Designing a minibinder for gas vesicle protein K

Our target is gas vesicle protein K from Bacteria candidate phyla, possibly just one domain of it.

Target sequence: MRELEALRTELERRVAAETPRWNADPEDVQRSVAKLVLTLVDFLRKLFEKQAIRRMEAGTLTPKETEALGLALMRLEETIRDLARRFDLAPEDLKLDLGPLGRLS

Starting binder: DDDDDDDEEILKKIIFFLEKLQMILEDVKELAKEEDEKSKTKKTKRKVVYLQFLKEVLKVLQKEFEKMFKILFP

The predicted pose of the binder on its target:
């Protein structure tokens, strides 16, 4: 999928490119990298959530599996929100902004 | 079935994405090691602490994704 490849390339590029700026403004770099990481993680969470819904609709999950997925997804969402607050990031800051992918969000 | 093919494509995307997350984790870990060896200033110390914190967060998140992956893609 082009969206995932574009995201991967941007993350790799961003991690490599931000190292020189750490000496100039480390708090700005910290927030920028945190934003990128949390955006990736939140996007992954949404993909897993969609797959969980598809499995539930297909009847291929046991009740125990459904409960485990619900708890894991809830913990993940809470963790993302907590980290976003720690880095002073709003929900709109976690939208994908990867050119064409940014237009789709 | 076409639905089965779509599930395989989603699985490939998720596996690919998890591998890239792991690569980012390893890059962050190596940067933290390099900066720890050179830690002599307040800015360098803050950078090392941040990279170590980010590493630990990513490890926890990766474990949660792996648990969900085993259930969703048996």
């Amino acid at each position: 999928m082009r969206e995932l490849e574009a995201l991967r390339t941007e993350l790799e590029r961003r991690v490599a490119a931000e190292t020189p700026r750490w000496n100039a403004d480390p708090e700005d770099v910290q927030r920028s990298v945190a934003k990128l990481v949390l955006t990736l993680v939140d996007f992954l969470r949404k993909l897993f959530e969609k797959q969980a819904i598809r499995r539930m609709e297909a009847g291929t999950l046991t009740p125990k599996e459904t409960e485990a997925l619900g708890l894991a997804l809830m913990r993940l969402e809470e963790t993302i929100r907590d980290l976003a607050r720690r880095f002073d990031l709003a929900p709109e800051d976690l939208k994908l902004d990867l050119g064409p992918l940014g237009r789709l969000s | 079935d076409d639905d089965d093919d779509d599930d395989e494509e989603i699985l490939k995307k998720i596996i690919f994405f998890l591998e890239k997350l792991q690569m980012i984790l390893e890059d962050v870990k190596e940067l933290a090691k390099e900066e720890d060896e050179k830690s002599k200033t307040k800015k360098t110390k803050r950078k090392v602490v941040y990279l170590q914190f980010l590493k630990e967060v990513l490890k926890v998140l990766q474990k949660e994704f792996e648990k969900m992956f085993k259930i969703l893609f048996p």

Every structure and binding outcome here is a computed prediction, with no affinity measurement behind it.

Mutant 1. We begin with F53H and L72P. Binder F53 rests on target L83, while binder L72 nestles among target F48, Q51, A52, R55 and L69, its backbone hydrogen-bonded to R55. For binding, the pair is predicted to be roughly neutral, so the starting design remains our baseline. Neither new residue keeps a steady contact, and the binder docks differently. The tie may reflect that alternative placement, so it hardly shows that the old side chains are dispensable.

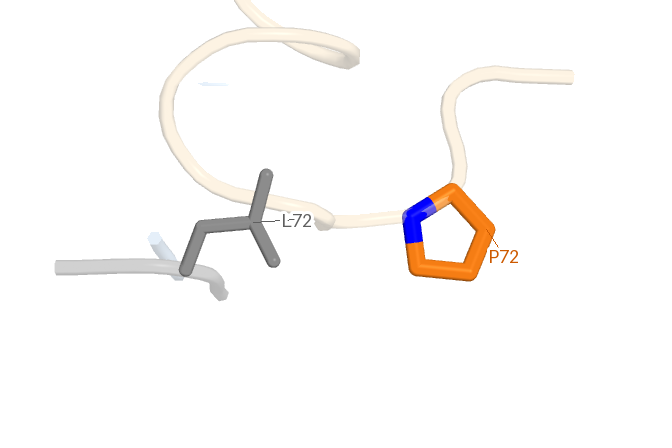
L72P, with no target residue near enough to draw; close-ups show old side chains in gray, new ones in orange and target residues in blue. The close-ups each come from a single predicted structure, whose polar contacts are dashed; the text counts only contacts that most of the models share.

Mutant 2. Next come L51H, V57E and L61S. Binder L51 touches target W22, V57 touches target L83, and L61 lies against target V41, L76 and T79. We can label this one a probably worse binder, and the baseline stands. No reliable placement emerges. Making three nonpolar contacts polar or charged plausibly costs too much hydrophobic burial, though we cannot apportion the blame.

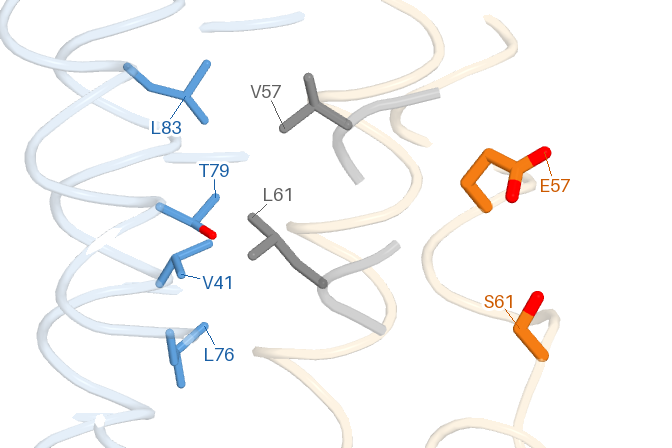
L61S and V57E, with target V41, L76, T79 and L83.

Mutant 3. Now take D3P, F17G and F73Y. Binder D3 grazes target R54, F17 leans on target L4 and L40, and F73 on target Q51. Carrying these substitutions, the binder is probably stronger, and it becomes the baseline. P3 and G17 make no lasting contact, while Y73 stays against target Q51 and adds a hydrogen bond to it. That bond may help, or removing the bulky ring at 17 may let the first helix settle better; the effects are not separated.

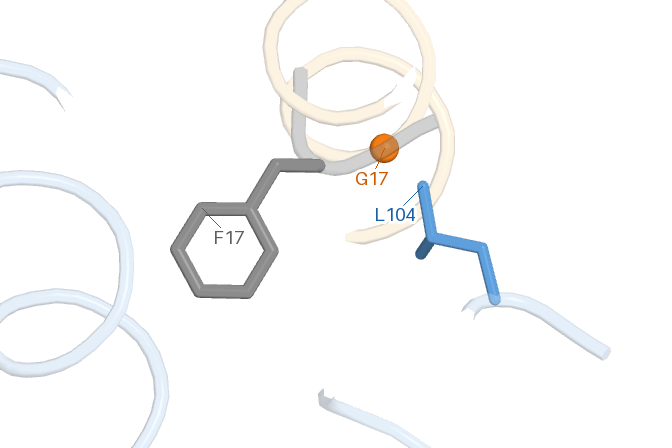
F17G, with target L104.

Mutant 4. Here we have I14R, V57I and L61F. Binder I14 now sits on target L44, V57 brushes target L83, and L61 meets target V41. For binding, the set is predicted to be strongly detrimental, and we keep mutant 3. The complex is too uncertain to read contacts from. A charged arginine facing leucine is a reasonable suspect, but the other two substitutions cannot be judged separately.

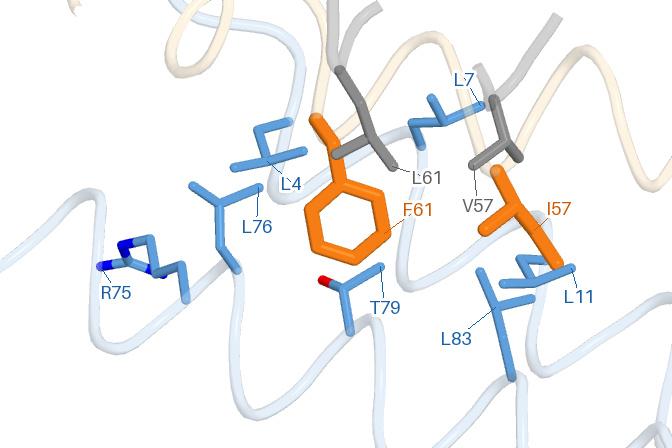
L61F and V57I, with target L4, L7, L11, R75, L76, T79 and L83.

Mutant 5. Consider D7S, I14V and L21H. Binder D7 only skims target R54, whereas I14 and L21 cover target L44 and V37, respectively. The verdict is a probably worse binder, leaving the baseline unchanged. Again there is no dependable docking. A shorter side chain at 14 and a more polar one at 21 may thin the first helix's hydrophobic face.

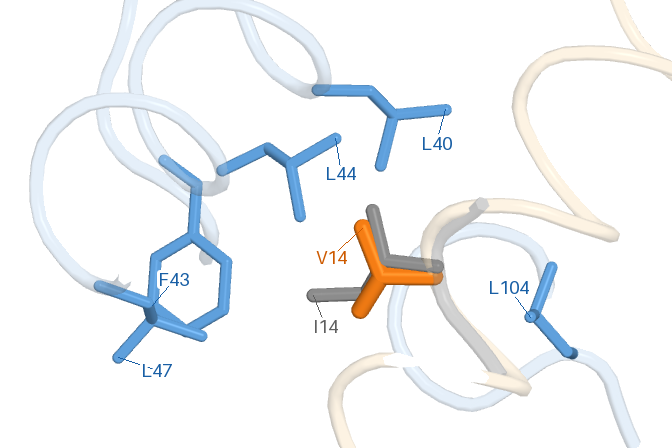
I14V, with target L40, F43, L44, L47 and L104.

Mutant 6. We turn to Y50F and L61F. Binder Y50 lies against target W22 and Q30, and L61 against target V41. With this pair, the binder is probably stronger than the baseline, and we carry both forward. F50 keeps its neighbors and adds target F87. F61 spreads across target L38, V41, L76, T79, I80 and L83, and the first helix picks up target E12, V15 and A16. The ring at 61 seems to fill a hydrophobic hollow better than leucine, although both substitutions may contribute. So L61F, also present in mutant 4, can work in different company.

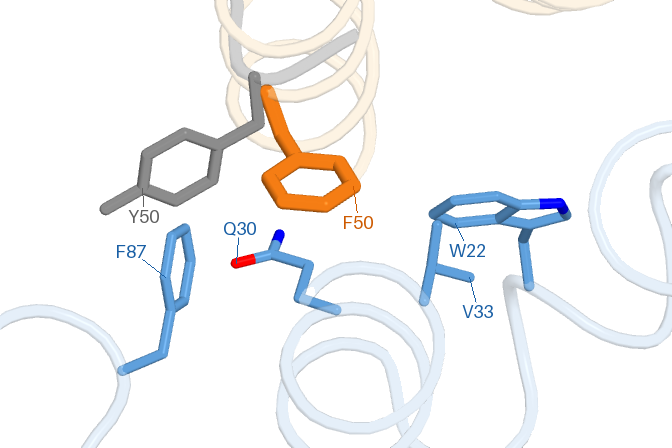
Y50F, with target W22, Q30, V33 and F87.

Mutant 7. The substitutions are K67R and L72P. Binder K67 sits near the likewise positive target R75, and L72 occupies its niche by target F48 and L69, with the backbone bond to R55. For binding, these are predicted to be highly detrimental, so mutant 6 stays. No credible complex forms. Arginine retains the charge repulsion, and proline probably distorts the helix end and gives up leucine's packing. Mutant 1 also lost the contacts at 72, but found another way to dock.

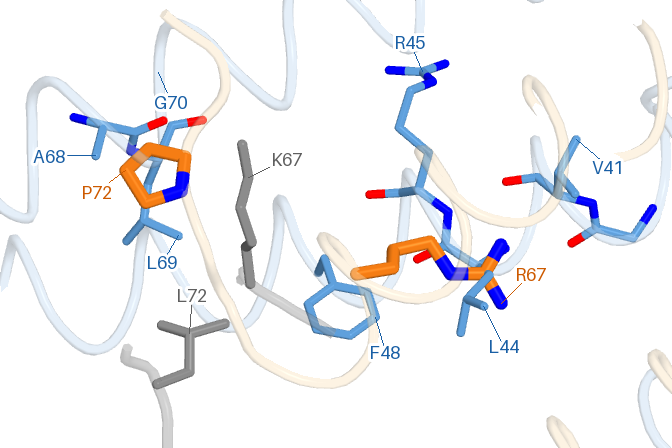
L72P and K67R, with target L40, V41, L44, R45, F48, A68, L69 and G70.

Mutant 8. Now we try I24V, D27A and Y73F. Binder I24 contacts target E12, V15 and A16, D27 has no regular partner, and Y73 rests on target Q51. We mark this as probably a much better binder, and it is our new baseline. The binder shifts: V24 meets target L7, A27 lightly touches target R8 and L11, and F73 remains on Q51. Binder D5 gains a salt bridge to target K50, and binder I10 and K13 reach target K50 and L47, while binder L11 leaves target L47 and F48. Smaller side chains at 24 and 27 may let the helix reseat. The hydroxyl at 73 appears unnecessary.

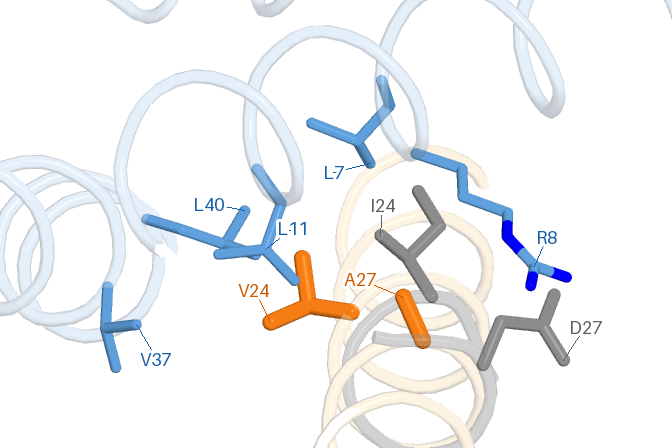
I24V and D27A, with target L7, R8, L11, V37 and L40.

Mutant 9. Next are D1S, K20L and E30K. Binder D1 grazes target K50. Binder K20 forms a salt bridge with target E3 and lies along L7 and L40, and binder E30 pairs with target R8. Carrying these, the binder is probably about as strong as the baseline, which we retain. S1 and K30 have no stable partners, and both salt bridges go, but L20 contacts target L7, R8, L11 and L40. Added hydrophobic packing may offset the lost charge pairs.

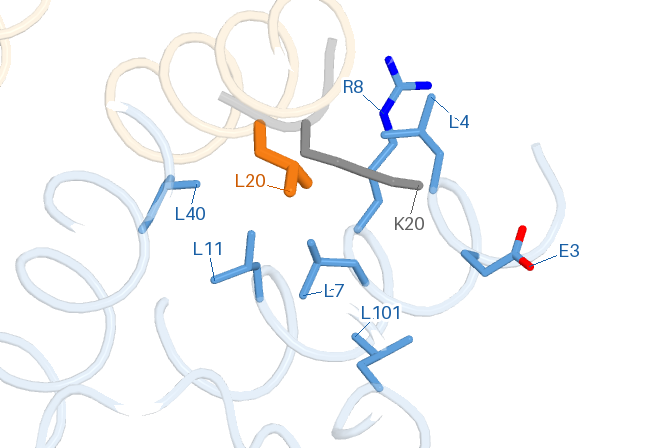
K20L, with target E3, L4, L7, R8, L11, L40 and L101.

Mutant 10. Take I14F, F65L and L72N. Binder I14 touches target L47 and F48, F65 spans target V41, L44, R45, F48 and L76, and L72 also adjoins F48. For binding, the trio is predicted to be very detrimental, and mutant 8 stays. The binder has no well-defined position. All three alter the packing around target F48, so extra bulk, lost bulk and new polarity could each disturb it.

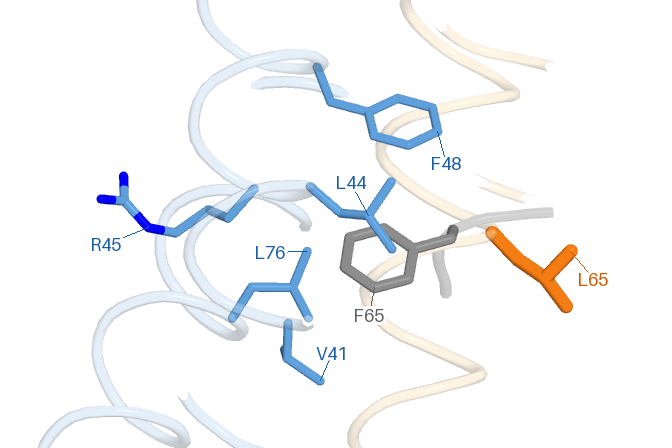
F65L, with target V41, L44, R45, F48 and L76.

Mutant 11. Here are P3D, F65Y and F69M. Binder P3 brushes target K50, F65 fills the patch between target V41, F48 and L76, and F69 touches target F48. Our label is probably a much worse binder, so the baseline holds. D3 still just brushes K50 and M69 keeps F48, but Y65 retains only F48. The binder shifts, and its L21, M23 and V24 lose contacts. A hydroxyl may be hard to bury in this largely nonpolar patch, though it is not tested alone.

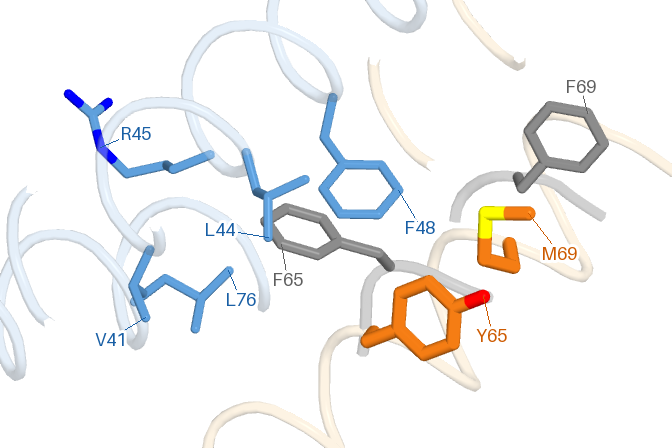
F65Y and F69M, with target V41, L44, R45, F48 and L76.

Mutant 12. We move to P3F, E34H and E64K. Binder P3 skims target K50, E34 has no consistent partner, and E64 lies on target L76. With these, the binder is probably far weaker than the baseline, and we drop them. F3 reaches target Q51 and R54, H34 remains unengaged, K64 hardly meets L76, and binder M68 loses L76. Looser packing there, or the charge reversal, may matter, but the contacts do not explain so large a decline.

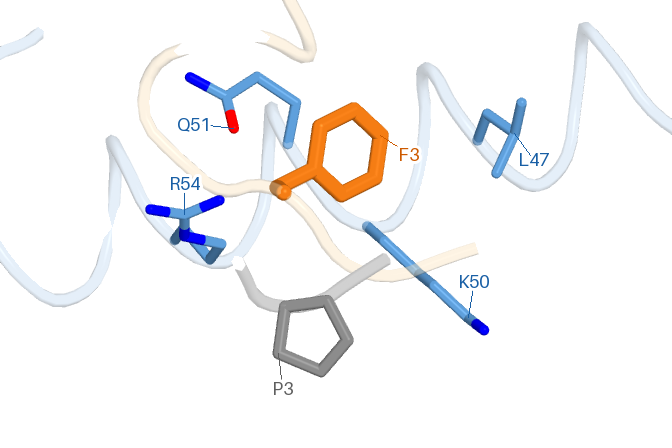
P3F, with target L47, K50, Q51 and R54.

Mutant 13. Consider D7E and L18K. Binder D7 makes a salt bridge with target R54, and L18 covers target L44 and F48. For binding, the pair is predicted to be about neutral, and mutant 8 remains. E7 lies against target Q51 and R54, hydrogen-bonding to Q51, while K18 only grazes L44. The new contacts may compensate, or position 18 may be peripheral enough for lysine's charge to reach water.

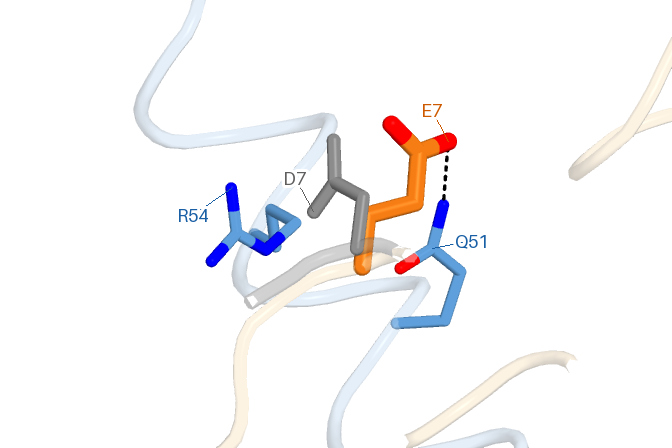
D7E, with target Q51 and R54.

Mutant 14. Now come F53D and F65V. Binder F53 rests on target L83, R86 and F87, and F65 in its patch beside target F48. We note a probably worse binder and keep the baseline. D53 scarcely reaches R86 and F87, and V65 keeps just F48 and L76. Binder F61 gains target L44 but loses L83. Both new side chains likely leave hydrophobic surface uncovered, and aspartate makes no compensating salt bridge to target R86.

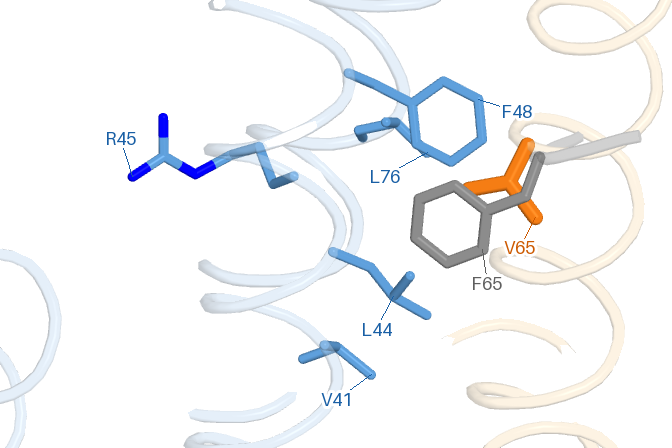
F65V, with target V41, L44, R45, F48 and L76.

Mutant 15. Next we have E30M and F50Y. Binder E30 pairs with target R8, and F50 contacts target Q30, V33 and F87. Carrying both, the binder is probably no different in strength, so the baseline stays. M30 finds no steady partner, and Y50 lies on target W22 and Q30. As the binder shifts, its F53 gains target L7 and L11, while its first helix loses some contacts. Either ring seems acceptable at 50, which hints that L61F mattered more in mutant 6.

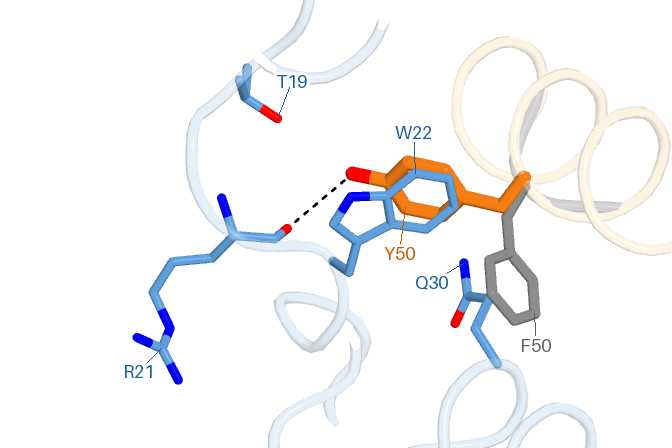
F50Y, with target T19, R21, W22 and Q30.

Mutant 16. Take M23I, E34Q and K43Y. Binder M23 touches target L4, E34 has no lasting contact, and K43 lies against target N23 and hydrogen-bonds to it. For binding, these are predicted to be essentially neutral, and the baseline is unchanged. I23 keeps L4 and adds target R8, Q34 stays unengaged, and Y43 contacts target W22 and N23 without the hydrogen bond. This looks like an even exchange at the interface's edge.

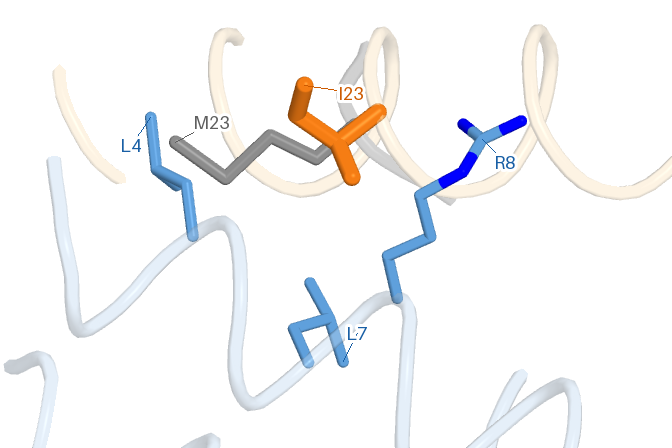
M23I, with target L4, L7 and R8.

The best design overall is mutant 8, predicted to bind far better than the start, with a confidently modelled interface. It carries D3P, F17G, I24V, D27A, Y50F and L61F, with position 73 back at phenylalanine.

Final binder: DDPDDDDEEILKKIIFGLEKLQMVLEAVKELAKEEDEKSKTKKTKRKVVFLQFLKEVLKVFQKEFEKMFKILFP

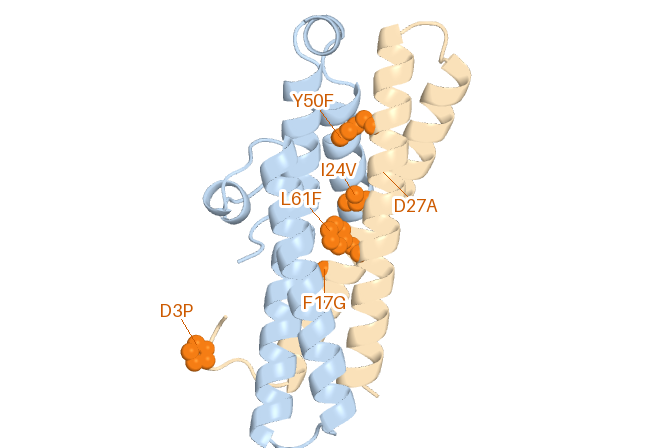
The final complex, with the target in pale blue, the binder in pale orange and side chains that differ from the start as orange spheres.

So what does this target want? The predictions favor a continuous hydrophobic face on the binder's second helix. Phenylalanines at 61 and 65 cover the patch around target V41 and L76, while M68, F69 and L72 gather around target F48, with backbone hydrogen bonds from binder 71 and 72 to target R55. Further along, they favor an aromatic ring at 50 and phenylalanine at 53, near target F87.

On the first helix, they favor aliphatic I14 and L21 against the stretch from target L40 to F48, and small residues at 17, 24 and 27. Binder D5, D7, K20 and E30 complement target K50, R54, E3 and R8, although the last three salt bridges appear exchangeable.

The predictions argue against polar or charged residues in the hydrophobic center, shrinking F65 or adding a hydroxyl to it, replacing I14, and putting proline or asparagine at 72. Since every mutant combines substitutions, these preferences for individual positions remain inferences.